# Mutating a minibinder against OV-16 antigen

The target is OV-16 antigen from leotiomyceta, or possibly one domain of it.

Target sequence: MVQKGILQRGEDSTFSPPSTQRSSLSDQLIFPLARDTRRTTSVTPIMSLSDHAEKLSRSLEQAKLVPGSAEPLIPAGFAPTTRLEVSFAGKTVDAGNFFRAGECKVAPSVSFGAEAGASSGASYTLFLTDPDAPTPDNPQFAFWRHWVLPGLQPLSGDAAVAQTKPALTEFLGPGPKDDSKPHRYLFLLYREPEGLDLKKEDVGGEEFVQRRSWKPAEFAEKHGLKLVAANWMTCAGDGWTE

Starting binder sequence: DAEEILELIRALFEYVEDMEKHGMEGGMLEPIRESAEKLYRRLMKNRDKISKKKLKESKERVKKIRETLEILRKKQ

Computed backbone of the complex, before any changes:
């Protein structure tokens, strides 16, 4: 069921003979969701997609994200067609729960199931972006581009996800200032149109300060990206006090 | 291209000054340092296309970025 792999080509050293004919044979990051439960009993039911959508929608409204700061990115009445699961070292992102920046230094695990009716070759792009930069009270650098990861492919029939392309914007964890109130961080999953092949220049450059003032809604529209799932968290600096 | 490098250095300098004033998350220090050094290499590669005055100003900004990052690193 779960296909194991690593992001690099093959299972061994970088000096393997070149095998350029099958790019899909690269080692892949696999995010298994399920364990064999024949020995143990799971008591955590999986929420229906419509229940998930309602929970998500309420959380966005309560946080003034939709309507509000994320309205350009997440349309009112958005109905997700899959669940985006995100975890930092075993701590699950769940529609507005709180993190410290020190918990988010390493890229999270990401998983989602295939959309009903989607072709077997469907490919997806993930954003991580912040509408509250440099602070929620004065967000003059909104949106901050933390991560743009194209070419995600759910494996057949499960939530494991293959990473088939390198990031267009490398993961940079939340870095809110210690004297700032928590920022809201949006994880947005988009279905790619067939044959999409983006370059780093398309997202606005790779330098640190070029992550500021990104226009993710315009980027998504320009490239035919269709929103299919969302999740979010709040995060404060390790030195922030309530 | 040359003007872009100058503006990126100025923007990074202002970002680092703001971080020093307001506290910061330590995970940002190394990404910022790497960006500063990359921009410095680009600056020097293109120095023949840049006025002496602007080159001097940008080199001084990079020097100040390095100094501030070291101060912030020691606070970690």
């Amino acid at each position: 069921m779960v296909q194991k792999g690593i992001l690099q080509r093959g299972e061994d050293s970088t000096f393997s003979p070149p095998s350029t004919q099958r790019s899909s044979l690269s080692d892949q990051l696999i995010f298994p969701l399920a364990r064999d439960t024949r020995r143990t009993t799971s008591v955590t039911p999986i929420m229906s997609l419509s229940d998930h959508a309602e929970k998500l929608s309420r959380s966005l409204e309560q946080a003034k994200l939709v309507p509000g700061s994320a309205e350009p990115l997440i349309p009112a009445g958005f109905a997700p067609t899959t669940r985006l699961e995100v975890s930092f070292a075993g701590k699950t992102v769940d529609a507005g729960n709180f993190f410290r920046a020190g918990e988010c230094k390493v890229a999270p695990s990401v998983s989602f199931g295939a959309e009903a009716g989607a072709s077997s070759g469907a490919s997806y792009t993930l954003f991580l972006t912040d509408p509250d930069a440099p602070t929620p009270d004065n967000p003059q650098f909104a949106f901050w581009r933390h991560w743009v990861l194209p070419g995600l492919q759910p494996l057949s029939g499960d939530a494991a996800v293959a990473q088939t392309k390198p990031a267009l914007t490398e993961f940079l964890g939340p870095g809110p200032k210690d004297d700032s109130k928590p920022h809201r961080y949006l994880f947005l999953l988009y279905r790619e149109p067939e044959g999409l092949d983006l370059k780093k220049e398309d997202v606005g450059g790779e330098e640190f300060v070029q992550r500021r003032s990104w226009k993710p809604a315009e980027f998504a529209e320009k490239h035919g990206l269709k929103l299919v799932a969302a999740n979010w968290m709040t995060c404060a600096g390790d030195g922030w006090t309530e | 291209d040359a003007e872009e490098i100058l503006e990126l250095i100025r923007a990074l300098f202002e970002y680092v000054e703001d971080m020093e004033k307001h506290g910061m998350e330590g995970g940002m220090l190394e990404p910022i340092r790497e960006s500063a050094e990359k921009l410095y290499r680009r600056l020097m590669k293109n120095r023949d296309k840049i006025s002496k005055k602007k080159l001097k100003e940008s080199k001084e900004r990079v020097k100040k970025i390095r100094e501030t990052l070291e101060i912030l690193r020691k606070k970690q």

Every complex described here is modelled, and every binding outcome is a prediction rather than a measurement.

## 1. H22W/K38R

The binder mutations H22W/K38R are predicted to strengthen binding. In helix 2, R38 keeps the lysine's salt bridges to target E206 and E207 and now lies against both residues, which may reflect the broader surface of arginine's charged group. Nearby, binder L12 and S35 gain contact with target F208. Loop residue H22 rests on target K177, whereas W22 only grazes that region. Both mutations pass into the incumbent, the best design so far and the basis for the next.

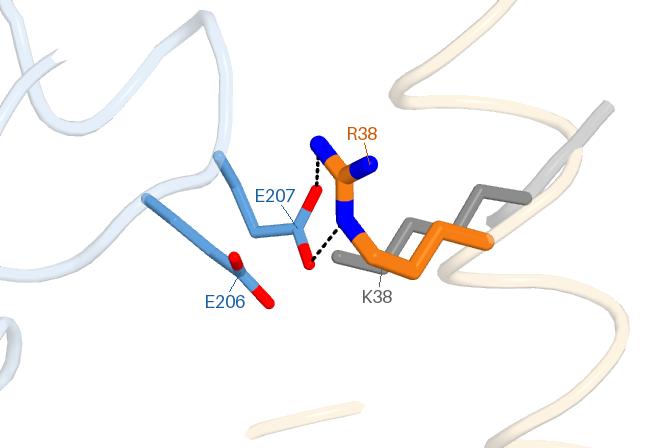
K38R beside target E206 and E207, with the old side chain gray, the new one orange and target residues blue. Only one of the repeated predictions is pictured each time, with dashes for its possible hydrogen bonds; the text goes by what most predictions agree on, which may be fewer bonds.

## 2. Y15K/S35Y

With Y15K/S35Y, predicted binding is far weaker. In the incumbent, Y15 of helix 1 meets target F141, W144 and F208, while S35 of helix 2 hydrogen-bonds to target E207 and the F208 backbone. The variant cannot be placed reliably, so its contacts are unknown. Plausibly, lysine suits the aromatic patch poorly, or tyrosine is too large for the serine's site.

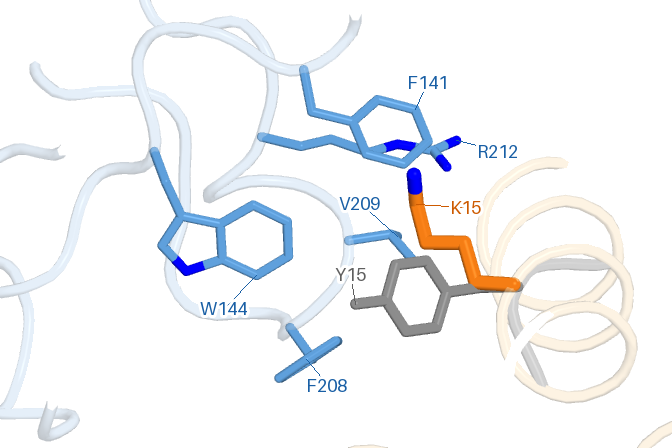
Y15K laid onto the incumbent's pose, near target F141, W144 and F208.

## 3. L8H/R38K

L8H/R38K makes the design less likely to bind, by the model. The binder shifts, and position 8 in helix 1 trades target Q210 for E207. K38 holds none of the arginine's salt bridges, and binder A11 and L12 leave target V209. Lysine forms those bridges in the starting design, so their loss may owe something to the shift. Neither mutation is kept.

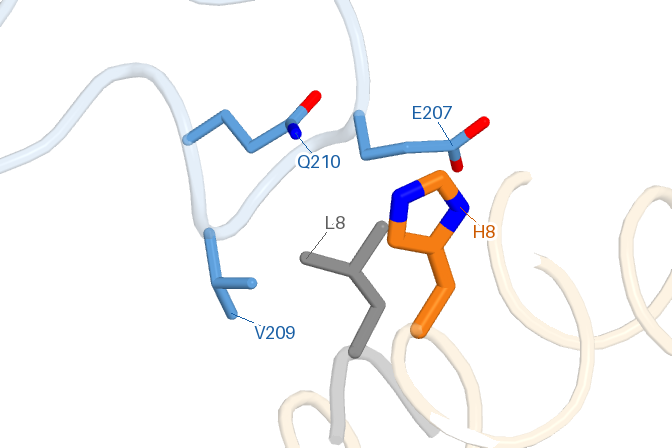
L8H with target E207, V209 and Q210.

## 4. R38E/R42S

Predicted binding falls sharply with R38E/R42S. Both arginines of helix 2 pair with target E207, and R38 also reaches E206. Now E38 puts a negative charge beside E207, and S42 has no lasting partner. Exchanging attraction for repulsion is the likely cost, and the incumbent stands.

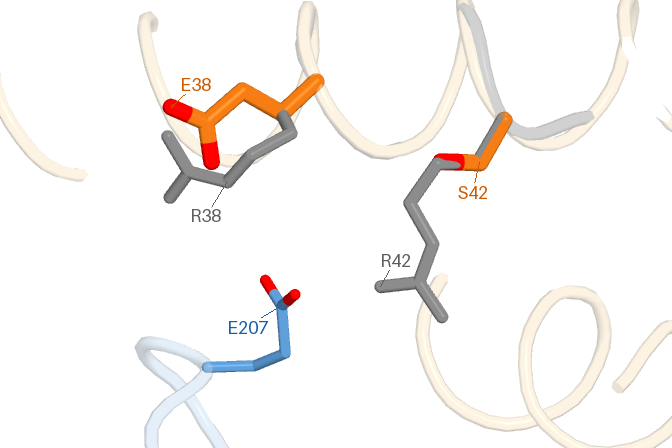
R38E/R42S near target E207, with the old binder laid onto the new pose.

## 5. L12V/K21Y

L12V/K21Y is predicted to weaken binding. In helix 1, L12 spans target F208 and V209, but the shorter valine reaches only V209. Binder Y15 also loses target W144. Loop position 21 swaps a glancing contact with target K177 for packing against P134, apparently too little to offset the hydrophobic losses. Both mutations are dropped.

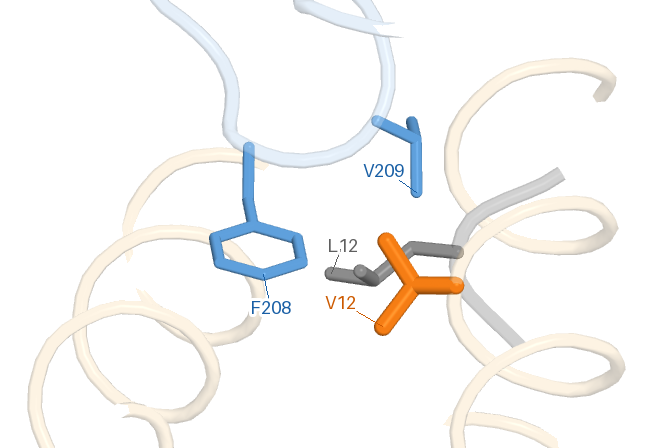
L12V beside target F208 and V209.

## 6. M28Y/P31A

With M28Y/P31A, predicted binding is stronger. Loop residue Y28 keeps the methionine's contacts with target L172 and F208, adds W144 and G175, and hydrogen-bonds to the G175 backbone. In helix 2, A31 retains target F208 but gives up the proline's contact with L172. A broad ring probably fills this largely nonpolar site better, though the two mutations are not tested separately. This design becomes the incumbent.

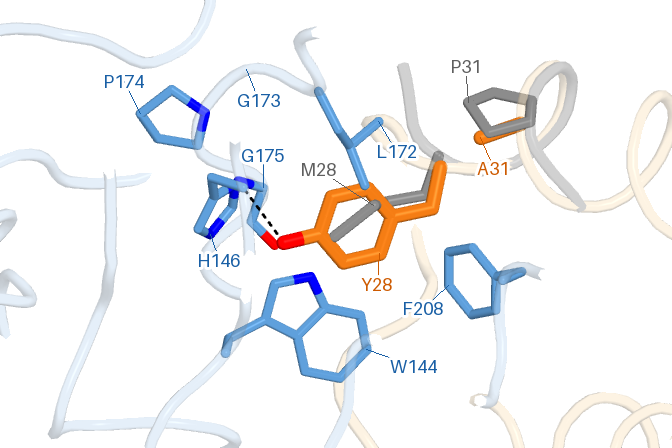
M28Y/P31A among target residues including W144, L172, G175 and F208.

## 7. K21R/K45A

K21R/K45A leaves predicted binding about the same. Binder K21 only brushes target K177, and R21 finds no stable partner. Position 45 in helix 2 stays off the target as either residue. Little changes at the interface, and the incumbent remains.

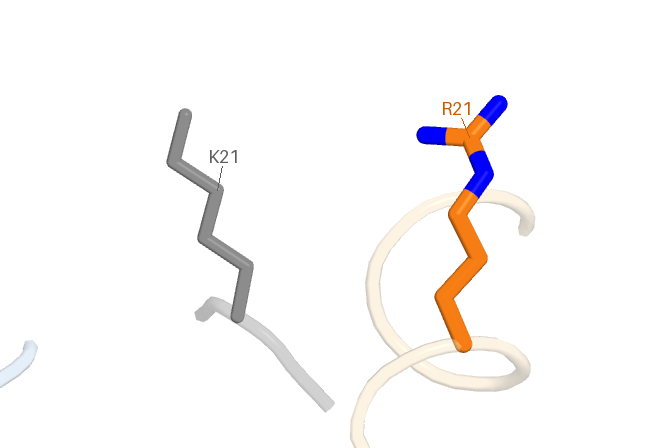
K21R with the old binder laid onto the new pose and no target residue close enough to draw.

## 8. Y15A/Y28S

The Y15A/Y28S design is far less likely to bind, by the model. Both binder tyrosines lie against target W144 and F208, whereas A15 merely skims target V209 and R212, and S28 skims F208. The binder shifts, bringing its E25 near the like-charged target D130 and loosening R38's hold on target E206. New loop contacts seem unable to replace the rings, so the incumbent stays.

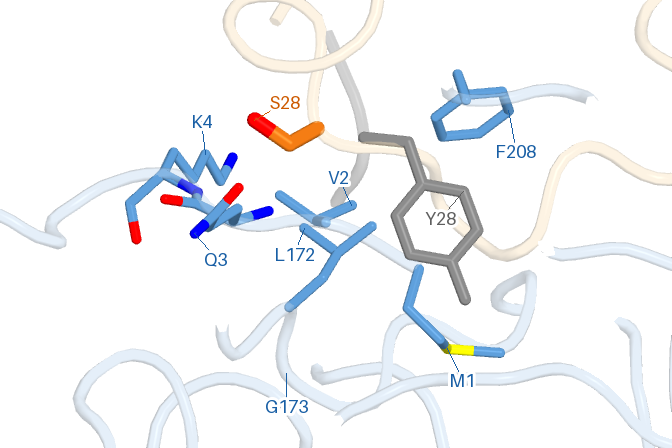
Y28S with target L172, G173, F208 and the target's N-terminal residues.

## 9. W22I/Y28F

Predicted binding holds roughly steady with W22I/Y28F. Binder F28 loses the hydrogen bond to target G175 but keeps the tyrosine's packing and adds H146, suggesting that the ring matters more than the hydroxyl. In the incumbent, W22 now rests on target P134, Q140 and F141; I22 gives these up and only grazes K177. That patch may be dispensable, or gains elsewhere may compensate. Neither mutation is adopted.

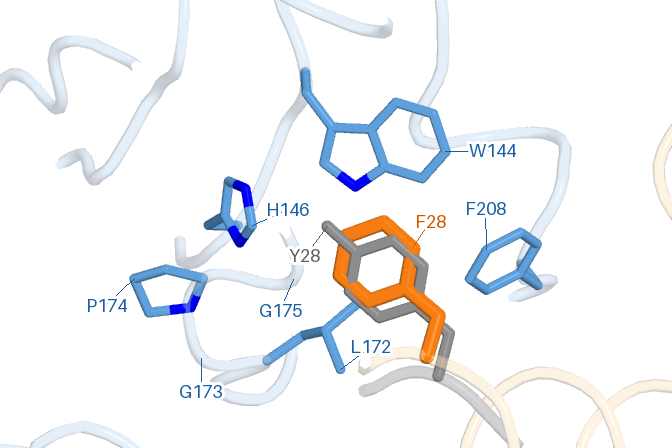
Y28F near target W144, H146, L172, G175 and F208.

## 10. M24S/R33Q

M24S/R33Q has little effect on predicted binding. Neither loop residue M24 nor R33 in helix 2 engages the target consistently. Of their replacements, only S24 comes near it, brushing target K177. The pose shifts without a clear benefit, and the incumbent is retained.

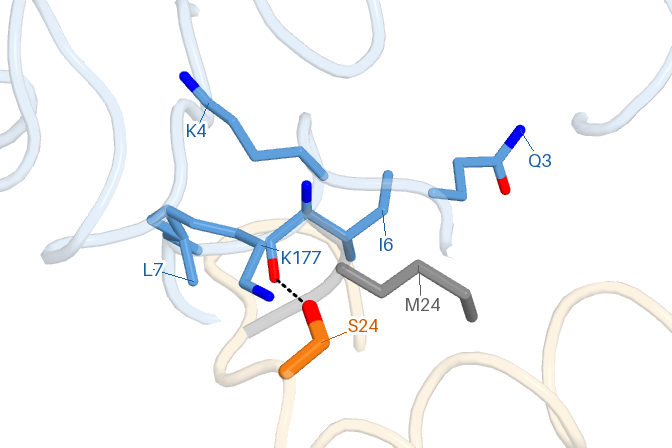
M24S near target Q3, K4, I6, L7 and K177, with the old binder laid onto the new pose.

## 11. Y15F/Y28W

By the model, Y15F/Y28W is about as likely to bind as the incumbent. Binder F15 keeps target W144 and F208 while exchanging R212 for F141. W28 extends to target H146 and P174 and hydrogen-bonds to the backbone of G173 instead of G175. Both sites appear to accept other large aromatics, but the extra contact brings no net gain, and the tyrosines stay.

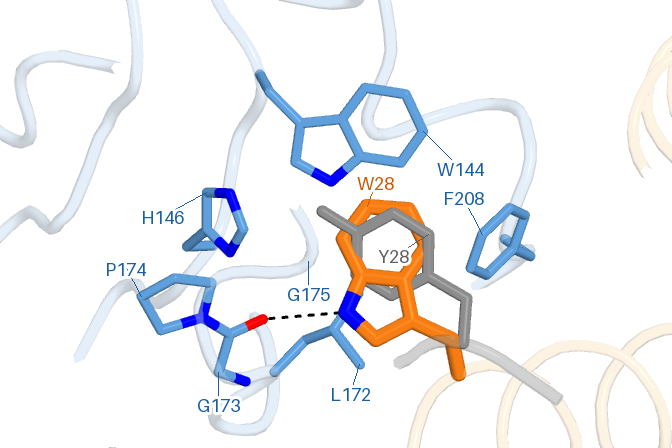
Y28W with target W144, H146, F208 and the L172 to G175 loop.

## 12. W22K/R38Y

W22K/R38Y gives weaker predicted binding. Binder K22 lets go of the patch around target F141. Y38 still touches target E207 but cannot form salt bridges; binder R42 also loses its bridge, and S35 loses target F208, although Y28 gains contacts. Since design 9 tolerates losing W22, the missing charge at position 38 is the likelier cause. The incumbent carries on.

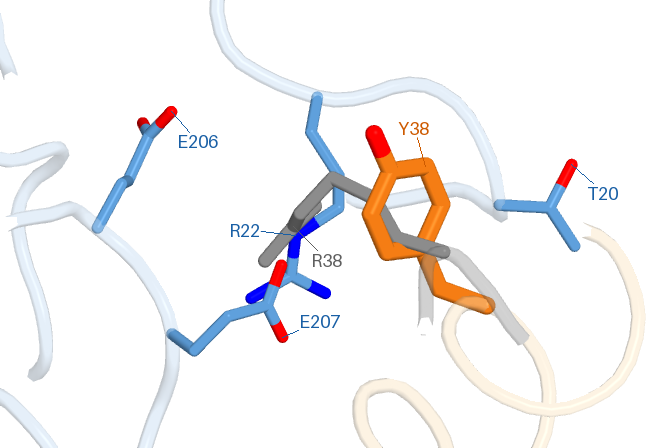
R38Y with target T20, R22, E206 and E207.

## 13. E4S/E20Y

With E4S/E20Y, predicted binding is essentially unchanged. E4 in helix 1 hydrogen-bonds to target Q210, and the backbone of loop residue E20 bonds to target K177. Neither replacement keeps a contact, while binder M24 and Y28 pick up some packing. These hydrogen bonds may be worth little because water can satisfy the same groups. The mutations are not carried forward.

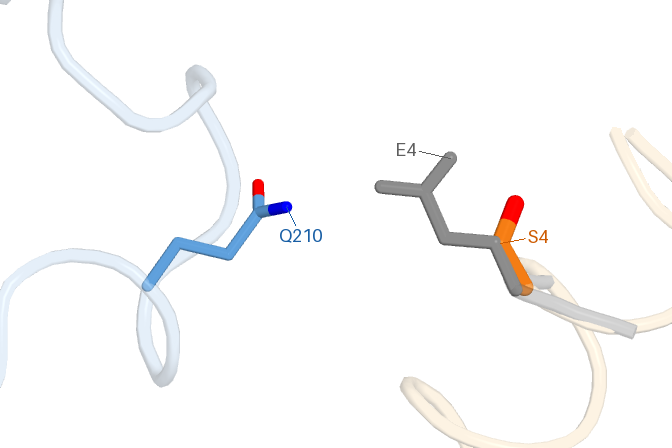
E4S beside target Q210.

## 14. Y15H/I32Y

Y15H/I32Y is predicted to weaken binding greatly. Binder H15 touches target F141, W144 and V209 and hydrogen-bonds to R212, but loses F208, as does binder L12. In helix 2, Y32 meets F208 just as the isoleucine does. The smaller, more polar histidine or the bulkier tyrosine may disturb the fit around F208, though the contacts do not fully explain so large a drop. The incumbent stands.

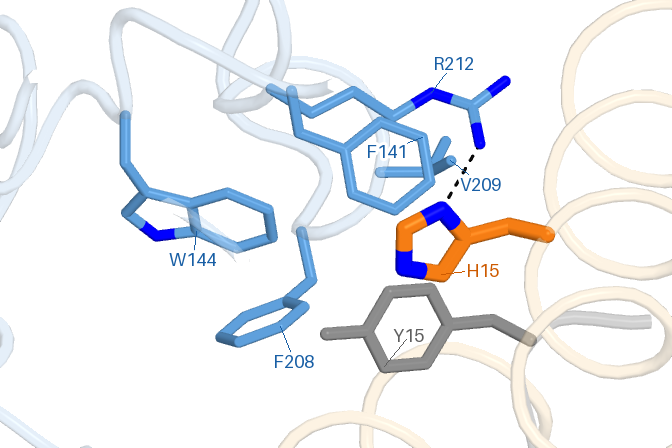
Y15H among target F141, W144, F208, V209 and R212.

## 15. Y28S/S35E

Predicted binding is much weaker with Y28S/S35E. No dependable pose emerges, so only the old contacts offer clues. S28 lacks the ring that covers target W144, L172 and F208, and E35 would place a negative charge where serine hydrogen-bonds to target E207. Either could be responsible, and both are discarded.

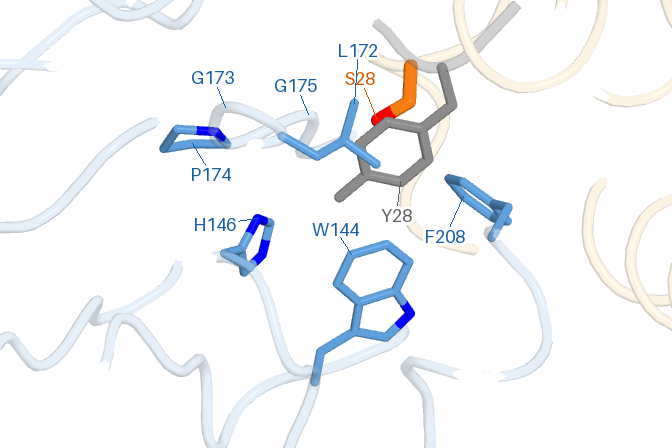
Y28S with target W144, L172, G175 and F208.

## 16. W22F/S35N

W22F/S35N makes no clear difference to predicted binding. Binder N35 preserves the hydrogen bonds to target E207 and the F208 backbone, suggesting that another small, neutral, polar residue fits here. F22 has no persistent target contact, again hinting that the tryptophan's patch is optional. The incumbent is unchanged.

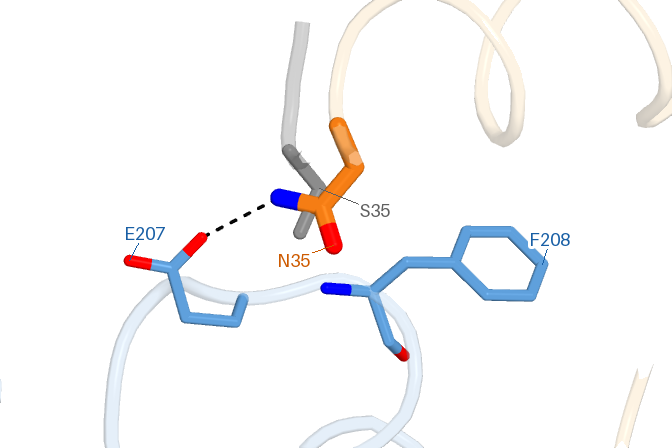
S35N beside target E207 and F208.

## What the target wants from a binder

The best overall is design 6, which carries H22W/M28Y/P31A/K38R relative to the start. Its predicted binding is far stronger than the starting binder's, and its interface is modelled with confidence.

Final binder sequence: DAEEILELIRALFEYVEDMEKWGMEGGYLEAIRESAERLYRRLMKNRDKISKKKLKESKERVKKIRETLEILRKKQ

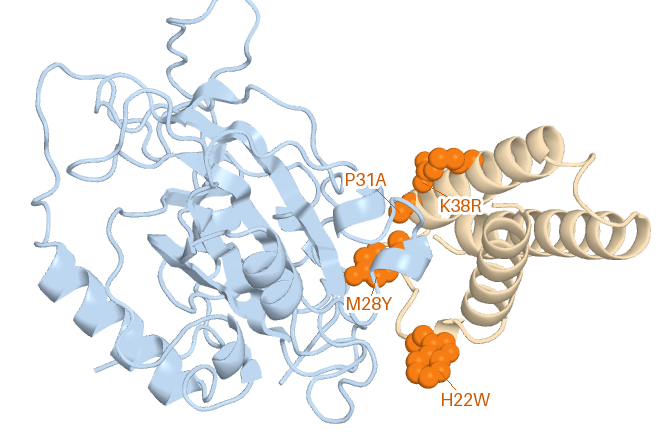
The final complex, with the target pale blue, the binder pale orange and side chains that differ from the start as orange spheres.

The predictions favor a hydrophobic cradle around target F208 that extends to W144, L172 and V209. Binder positions 15 and 28 do best with large aromatics: tyrosine or phenylalanine at 15, and either of those or tryptophan at 28. Binder A11, L12, A31 and I32 complete this surface. Beside it, the acidic target E206 and E207 favor positive partners, supplied by R38 and R42, with serine or asparagine at binder position 35 for hydrogen bonding. Binder positions 4, 20, 22, 24, 33 and 45 appear more permissive.

Because the mutations come in pairs, these preferences are inferences. With that caution, the predictions argue against small or strongly polar residues at binder positions 15 and 28, shortening L12, adding bulky rings at 32 or 35, removing the positive charges at 38 and 42, and placing an acidic side chain near target E207.